# Designing a minibinder for a Lactiplantibacillus plantarum prophage protein

The surface that the binder covers is made largely of loops, bordered by short stretches of helix and strand, and it mixes charged and hydrophobic side chains. It belongs to a prophage protein from Lactiplantibacillus plantarum, of which this sequence may be a single domain. The binder is a three-helix protein of 67 residues.

Target sequence: MIKVYRKTATIKAEQFYGSDEMVKKYRVRKDTEYMLSDDPLEYQTVPYQIETLEGWANINVGDWIATGINDEHWPIKNDVFKKTYAELPVISEKLDSYIQLYKRNNYGITDMLYDLTDEVCPDTNLTKDDIARAWLDGYQVEGHK

Starting binder: SREERLRARLEREADELVRNNGGDVEAAIEIVDRFLEANEDTSEEDYNPYQYGFMAMLREVLRARAQ

Predicted structure:
């Protein structure tokens, strides 16, 4: 029987623009034969490859490099990435401290939301739904990562 | 001719890039612009003027589609 699952781990991701810095960071492999050719017909817009758990995969400029919890990498096409991933919300240090206090003391989400005040949540652009999602699914802290 | 083959290849690469960006030509131009910007300061060991030139030609093909 088919059941529906959601991934529990988050990924880090960075859009690939072919900079020297990114090539070094992710140990991207270049096709040096095309890099040395003076014939534009021999060139491709995809001279790059990145190592994945399943072997070397082509990566295009504009693709995203995903990094999993075990520091494994894989490419994701830009349109697929935008349709299937969302950035975790960025919250203040103060709200992070408040959420972690409640989690450390084994309080539930309803107690956390009930006790929420403007004083502990300076993030005026966040709804209670946004804060609930941060509690349940995770978040990023402003100035940290 | 060689020029015709180059044009055909540039059109195929433009088609692919636009498709990878959901049909959005402006998004494709942005990606190529970002590549060209990122590779202006590349070290001599990693610099390939022919790749850079190919991407610059691709940008012009995409800009023509955006008109």
């Amino acid at each position: 029987m088919i059941k529906v699952y959601r991934k529990t781990a988050t990924i880090k991701a960075e859009q690939f623009y072919g900079s020297d810095e990114m090539v070094k960071k992710y140990r991207v492999r270049k096709d040096t034969e095309y890099m040395l050719s003076d014939d534009p017909l021999e060139y491709q817009t995809v001279p790059y490859q990145i190592e994945t758990l399943e072997g070397w995969a082509n990566i295009n400029v504009g693709d995203w490099i995903a990094t999993g919890i075990n520091d494994e990498h894989w490419p994701i096409k830009n349109d697929v990435f935008k349709k299937t991933y969302a950035e975790l919300p960025v919250i203040s240090e103060k709200l992070d401290s408040y959420i972690q206090l409640y989690k450390r003391n084994n309080y539930g989400i309803t107690d956390m939301l009930y006790d929420l005040t403007d004083e502990v949540c300076p993030d005026t652009n966040l709804t209670k739904d946004d804060i609930a999602r941060a509690w349940l699914d995770g978040y990023q802290v402003e100035g940290h990562k | 001719s060689r020029e015709e083959r180059l044009r055909a290849r540039l059109e195929r690469e433009a088609d692919e890039l636009v498709r990878n960006n959901g049909g959005d030509v402006e998004a494709a131009i942005e990606i190529v612009d970002r590549f060209l910007e990122a590779n202006e300061d590349t070290s001599e060991e990693d610099y390939n003027p022919y790749q850079y030139g190919f991407m610059a030609m691709l940008r012009e093909v995409l800009r023509a589609r955006a008109q």

All structures and outcomes here are computed rather than measured, and real binding may differ. Each mutant is made from the running best and compared with it, beginning with the starting binder.

## Mutant 1

Q: Binder Asn21, in helix 1, hydrogen-bonds to target Asn78. With arginine in its place, would the modelled complex be more or less stable?

A: Less stable, and the mutation is dropped. The binder can no longer be placed reliably on the target. A long, positive side chain may fit poorly so near target Lys82.

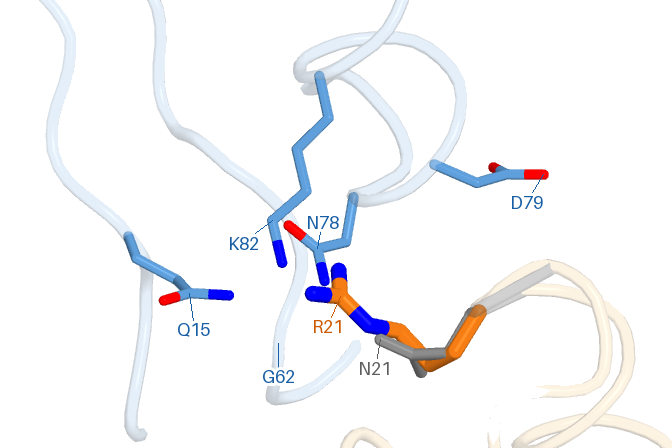
Arginine in place of Asn21, overlaid on the earlier pose near target Asn78 and Lys82, with the old side chain gray, the new one orange and target residues blue. Here and below, any dashes link polar atoms that lie close in one sampled model; the text follows the consensus of the predictions, so the two can differ.

## Mutant 2

Q: Binder helix 1 receives glutamine in place of Arg5, asparagine in place of Arg9 and lysine in place of Arg19. Arg5 and Arg9 rest against target Leu41, Arg9 also hydrogen-bonds to the backbone of Leu41 and Tyr43, and Arg19 grazes target Asp79. How is the predicted bound state affected?

A: It is essentially unaltered, and none of the mutations is kept. Gln5 still rests on Leu41, Asn9 bonds to its backbone, and Lys19 grazes Asp79. The replacements seem to cover much of what the arginines do.

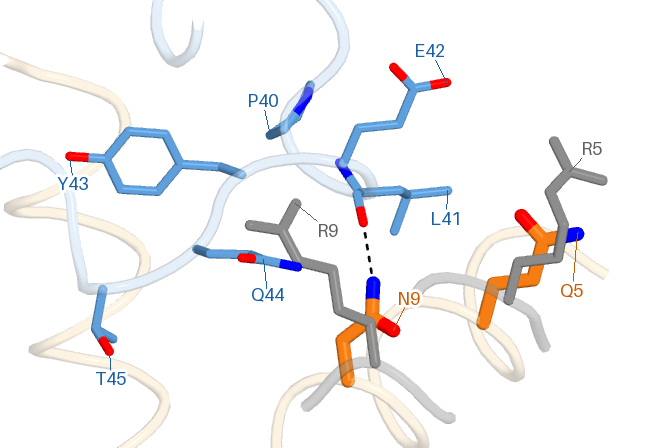
Glutamine in place of Arg5 and asparagine in place of Arg9, near target Leu41 and Tyr43.

## Mutant 3

Q: Binder Phe35, in helix 2, lies against target Val61. Briefly: tryptophan in place of Phe35, and predicted binding?

A: No real effect, so Phe35 stays. Trp35 keeps the Val61 contact and hydrogen-bonds to target Tyr48. However, binder Gln51 loses its hold on target Tyr48 and Tyr43, and binder Tyr50 leaves target Asp38. The gain and losses may cancel.

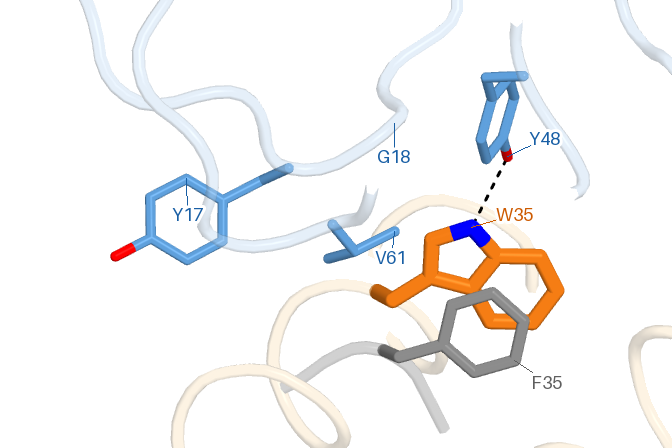
Tryptophan in place of Phe35, near target Tyr48 and Val61.

## Mutant 4

Q: Binder Arg9 touches target Leu41 and bonds to the backbone of that loop. What happens to predicted binding with asparagine in place of Arg9 as the only mutation?

A: It is roughly unchanged, and Arg9 stays. Asn9 merely brushes target Glu42, while binder Phe54 picks up a contact with target Gln44. Arginine's backbone hydrogen bonds therefore look dispensable here.

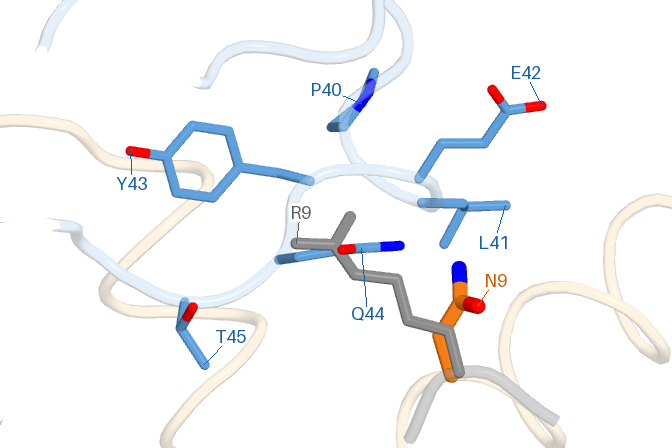
Asparagine in place of Arg9, beside the target loop from Pro40 to Thr45.

## Mutant 5

Q: The ring of binder Phe35 meets target Val61. Is predicted binding diminished with glutamine in place of Phe35?

A: Yes, diminished, and the mutation is discarded. No dependable arrangement of the complex emerges. A flexible, polar amide is probably a poor substitute for a broad ring against valine's hydrocarbon side chain.

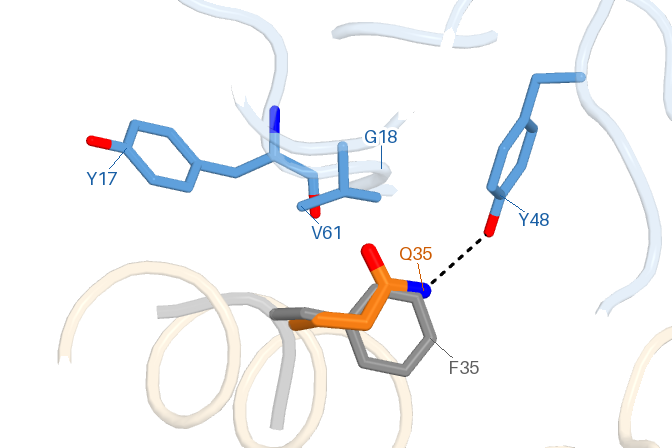
Glutamine in place of Phe35, with target Tyr17, Tyr48 and Val61.

## Mutant 6

Q: This mutant has aspartate in place of Arg2, glutamine in place of Ile31 and alanine in place of Asn48. On the target, Arg2 forms a salt bridge with Asp39 and touches Leu41, Ile31 in helix 2 covers Val61 and Gly62, and loop residue Asn48 meets Met35 and Tyr43. True or false: it is predicted to outperform the running best.

A: False, it is predicted to underperform, and it is set aside. Its position on the target is uncertain. Aspartate could repel Asp39, glutamine brings polarity to a hydrophobic contact, and alanine has little reach, but their effects cannot be separated.

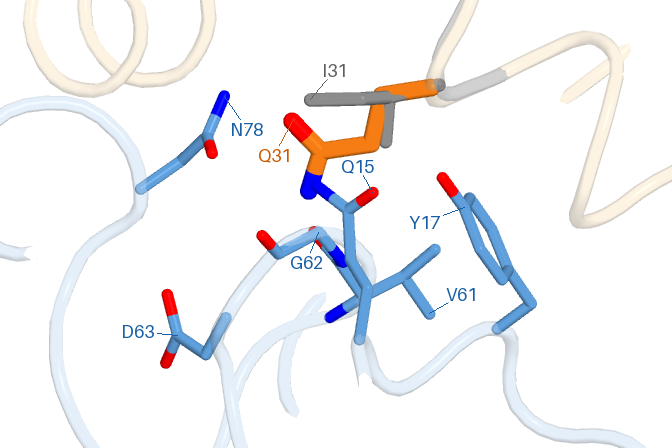
Glutamine in place of Ile31, overlaid on the earlier pose near target Val61 and Gly62.

## Mutant 7

Q: Binder Asp46, in the loop between helices 2 and 3, only just reaches target Lys30. With glutamate in its place, would the modelled complex be more or less stable?

A: About equally stable, so Asp46 remains. Glu46 makes a backbone hydrogen bond with Lys30, but also lies against the negatively charged target Asp20. Repulsion may offset the added contact.

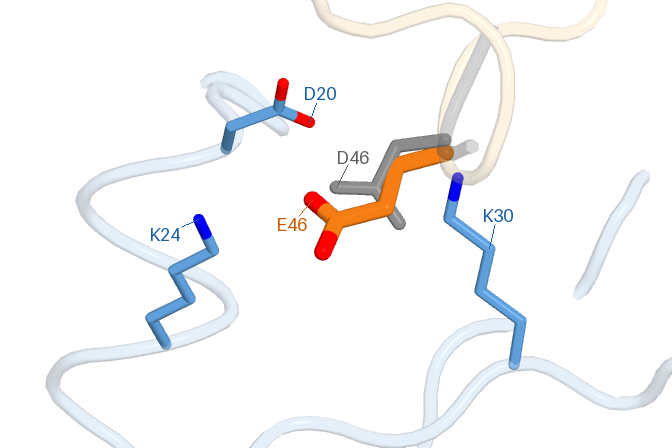
Glutamate in place of Asp46, with target Asp20, Lys24 and Lys30.

## Mutant 8

Q: The binder takes tyrosine in place of Arg2, glutamate in place of Ala27 and phenylalanine in place of Tyr50. Arg2 engages target Asp39 and Leu41, Ala27 in helix 2 has no lasting contact, and Tyr50 in helix 3 lies against target Ser37, Asp38 and Tyr43. What is the impact on the predicted bound state?

A: It is stabilised, and this mutant becomes the running best. Tyr2 hydrogen-bonds to Asp39 and rests on both it and Leu41. Glu27 hydrogen-bonds to target Asn78 and forms a salt bridge with target Lys82, while Phe50 still meets Asp38 and Tyr43. The new charge pair is a plausible contributor, though no mutation is tested alone.

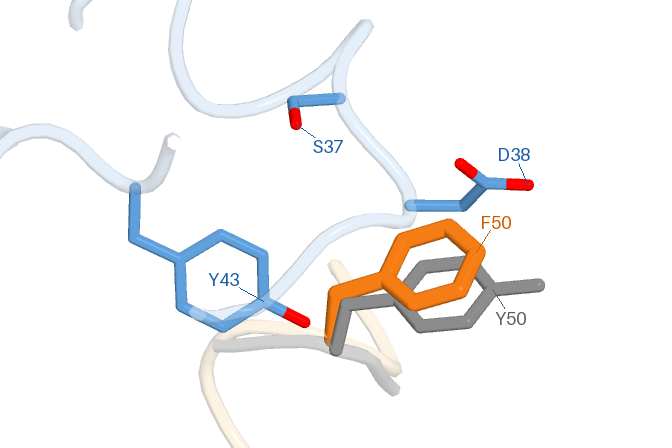
Phenylalanine in place of Tyr50, near target Ser37, Asp38 and Tyr43.

## Mutant 9

Q: Binder Phe35 touches target Val61, loop residue Glu45 has no regular partner, and Gln51 in helix 3 lies against target Pro47 and Tyr48. Briefly: tyrosine in place of Phe35, proline in place of Glu45, leucine in place of Gln51, and predicted binding?

A: The combination impairs it and is not kept. The model finds no convincing placement for the binder. A buried hydroxyl, a stiffened loop or the loss of glutamine's amide could each be responsible.

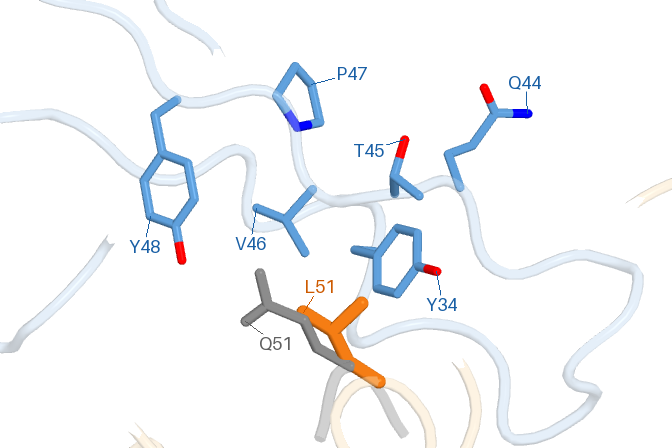
Leucine in place of Gln51, near target Tyr34, Pro47 and Tyr48.

## Mutant 10

Q: Binder Asn21 now both hydrogen-bonds to target Asn78 and rests against it. What happens to predicted binding with serine in place of Asn21?

A: It improves greatly, giving a new running best. Ser21 only skims target Asn78 and Lys82. Binder Asn20, however, gains a backbone hydrogen bond with Asn78, and binder Asp46 a salt bridge with target Lys30, although binder Glu44 nears the like charge of target Asp20. A small side chain may let the binder settle more comfortably, which would also fit arginine's poor showing here.

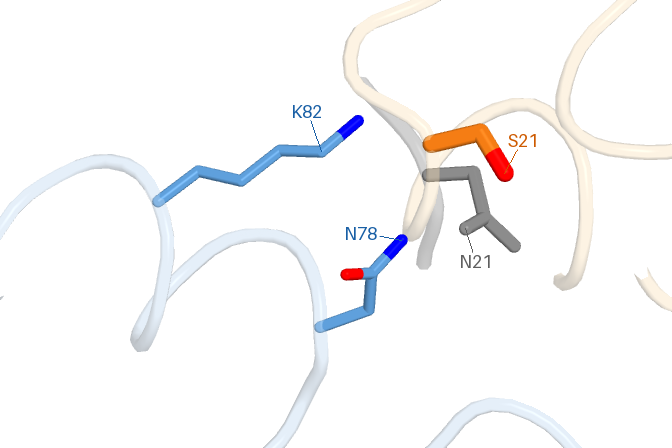
Serine in place of Asn21, beside target Asn78 and Lys82.

## Mutant 11

Q: Binder Asn20, in helix 1, makes backbone hydrogen bonds with target Asn78 and Asp79. Is predicted binding diminished with arginine in place of Asn20?

A: Yes, diminished, so Asn20 is retained. Arg20 keeps those bonds, touches target Asn60 and forms a salt bridge with target Asp63. Binder Arg19 also pairs with Asp79, while binder Asp46 approaches the like charge of target Asp20. These mostly favorable-looking contacts do not explain the decline.

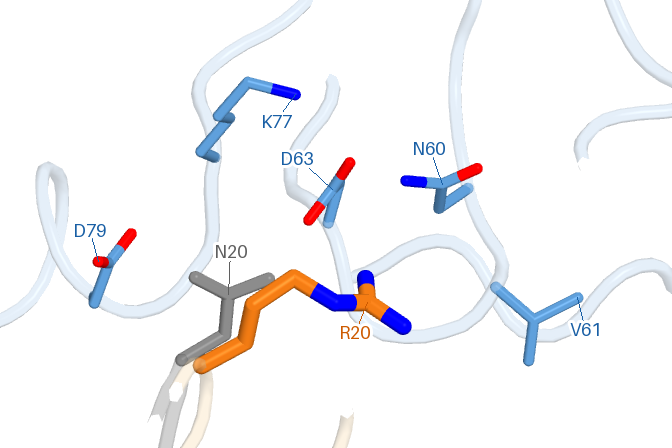
Arginine in place of Asn20, among target Asn60, Asp63, Lys77 and Asp79.

## Mutant 12

Q: Binder Phe35 sits against target Val61. True or false: with isoleucine in place of Phe35, the mutant is predicted to outperform the running best.

A: False, it is predicted to underperform by a wide margin, and Phe35 stays. The binder has no well-defined position. Since tryptophan is tolerated while glutamine and isoleucine are not, this site seems to need a large, flat ring, beyond simple hydrophobicity.

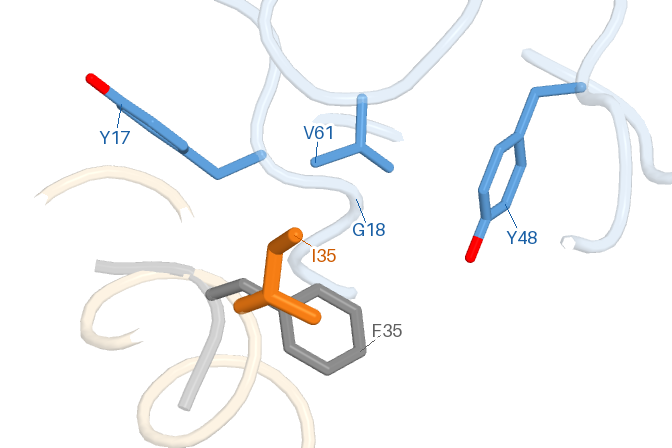
Isoleucine in place of Phe35, with target Tyr17, Tyr48 and Val61.

## Mutant 13

Q: Binder Ile31 covers target Val61 and Gly62. With aspartate in its place, would the modelled complex be more or less stable?

A: Much less stable, and the mutation is dropped. No trustworthy docking is found. Burying a charge against this nonpolar patch is probably costly, in keeping with the decline of the mutant that includes glutamine here.

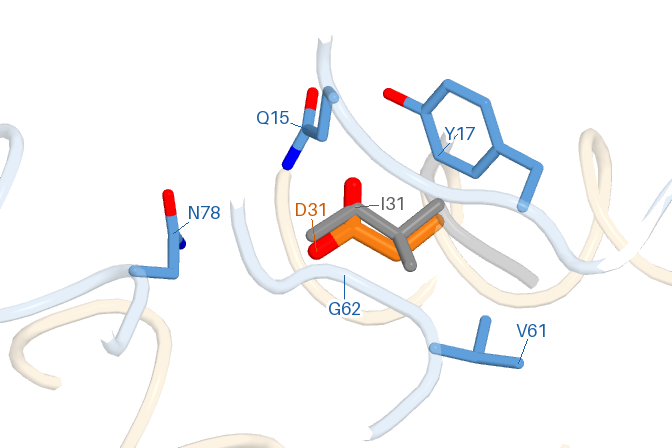
Aspartate in place of Ile31, near target Tyr17, Val61 and Gly62.

## Mutant 14

Q: The binder takes glutamate in place of Asn20, asparagine in place of Ser21 and tyrosine in place of Phe50. On the target, Asn20 makes backbone bonds with Asn78 and Asp79, Ser21 skims Asn78 and Lys82, and Phe50 here meets Ser37 and Asp38. How does the predicted bound state respond?

A: It is strongly destabilised, and all three mutations are discarded. Glu20 pairs with target Lys77, but sits near negative Asp63 and lacks the backbone bond with Asn78. Asn21 bonds to Asn78 again, and Tyr50 touches Asp38 and Tyr43. Undoing the serine mutation is a likely contributor, given mutant 10, though the others may share the cost.

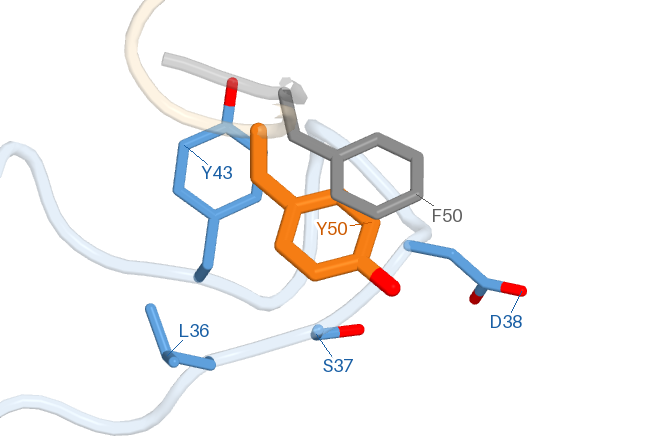
Tyrosine in place of Phe50, near target Ser37, Asp38 and Tyr43.

## Mutant 15

Q: Binder Arg34, in helix 2, lies against target Tyr17. Briefly: valine in place of Arg34, and predicted binding?

A: It impairs it severely, so Arg34 stays. Val34 still touches Tyr17 and binder Asn20 gains a hydrogen bond to target Asp63, but binder Asp46 loses its salt bridge and contact with target Lys30. Short, branched valine may cover the ring less well and suit the helix poorly, though the contacts only partly explain so large a drop.

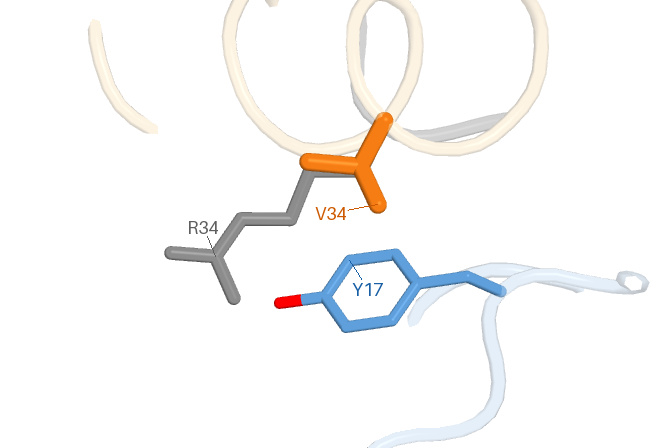
Valine in place of Arg34, beside target Tyr17.

## Mutant 16

Q: Binder Asp46 rests against target Lys30 and forms a salt bridge with it. What happens to predicted binding with proline in place of Asp46?

A: It improves, and this mutant becomes the running best. Pro46 makes a backbone hydrogen bond with Lys30 and nestles against it and target Met35. Binder Asn48 gains a bond to the target's Ser37 backbone, and binder Gln51 reaches target Tyr34. Proline may hold the loop in a useful shape while offering a nonpolar surface, which glutamate does not do as well.

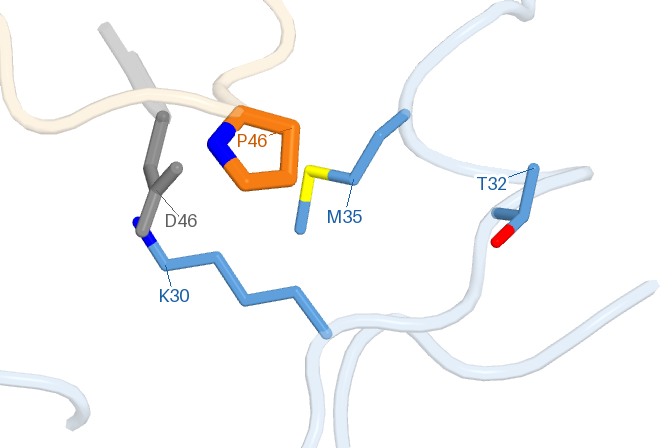
Proline in place of Asp46, with target Lys30, Thr32 and Met35.

## Mutant 17

Q: Binder Asn48 hydrogen-bonds to the backbone of target Tyr34 and Ser37, and touches Tyr34 and Met35. Is predicted binding diminished with valine in place of Asn48?

A: Yes, diminished, and Asn48 is kept. Val48 only brushes target Lys30. Binder Arg5 gains a salt bridge with target Asp39, but Tyr2 loses its bond to Asp39, Arg9 its packing against target Leu41, and Thr42 its bond to target Asp20. Valine's side chain cannot hydrogen-bond, which probably loosens this loop's hold.

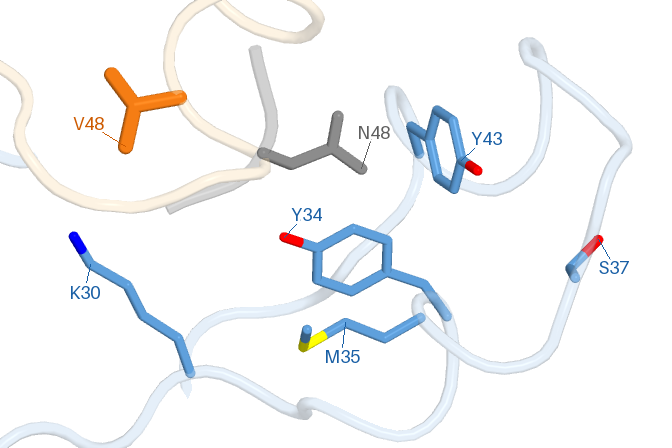
Valine in place of Asn48, near target Lys30, Tyr34, Met35 and Ser37.

## The resulting design

Mutant 16 is the best overall, carrying Tyr2, Ser21, Glu27, Pro46 and Phe50. It is predicted to bind far better than the starting binder, and its interface is modelled with confidence.

Final binder: SYEERLRARLEREADELVRNSGGDVEEAIEIVDRFLEANEDTSEEPYNPFQYGFMAMLREVLRARAQ

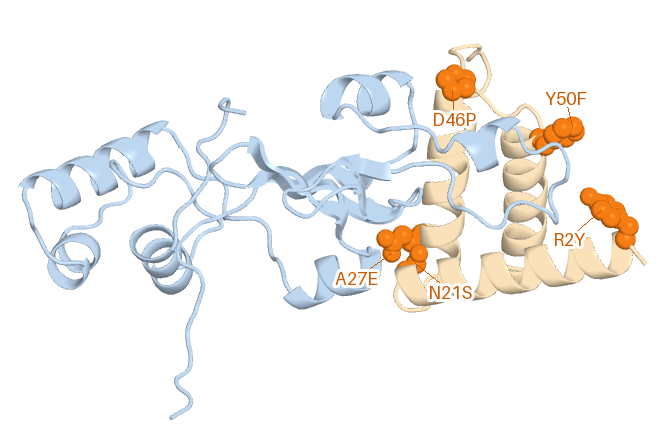
The final complex, with the target pale blue, the binder pale orange and side chains that differ from the start as orange spheres.

## What this target wants

The predictions favor a hydrophobic centre, with binder Ile31 over target Val61 and Gly62 and a large ring, phenylalanine or tryptophan, at binder position 35. Beside it, they favor the long Arg34 against target Tyr17.

Around target Asn78 and Lys82, they favor a small serine at binder position 21, with Asn20 retained. In the binder's loop, they favor Pro46 against target Lys30 and Met35, and the amide of Asn48 bonded to the target backbone. Tyr2, Glu27 and Phe50 are favored as a group. Helix 1 also covers target Leu41, where positions 5 and 9 tolerate smaller polar residues.

The predictions weigh against a charge at binder position 31, glutamine or isoleucine at 35, arginine at 20 or 21, and valine at 34 or 48. An added salt bridge is no guarantee of a predicted gain, and a side chain that fits well can be worth giving one up.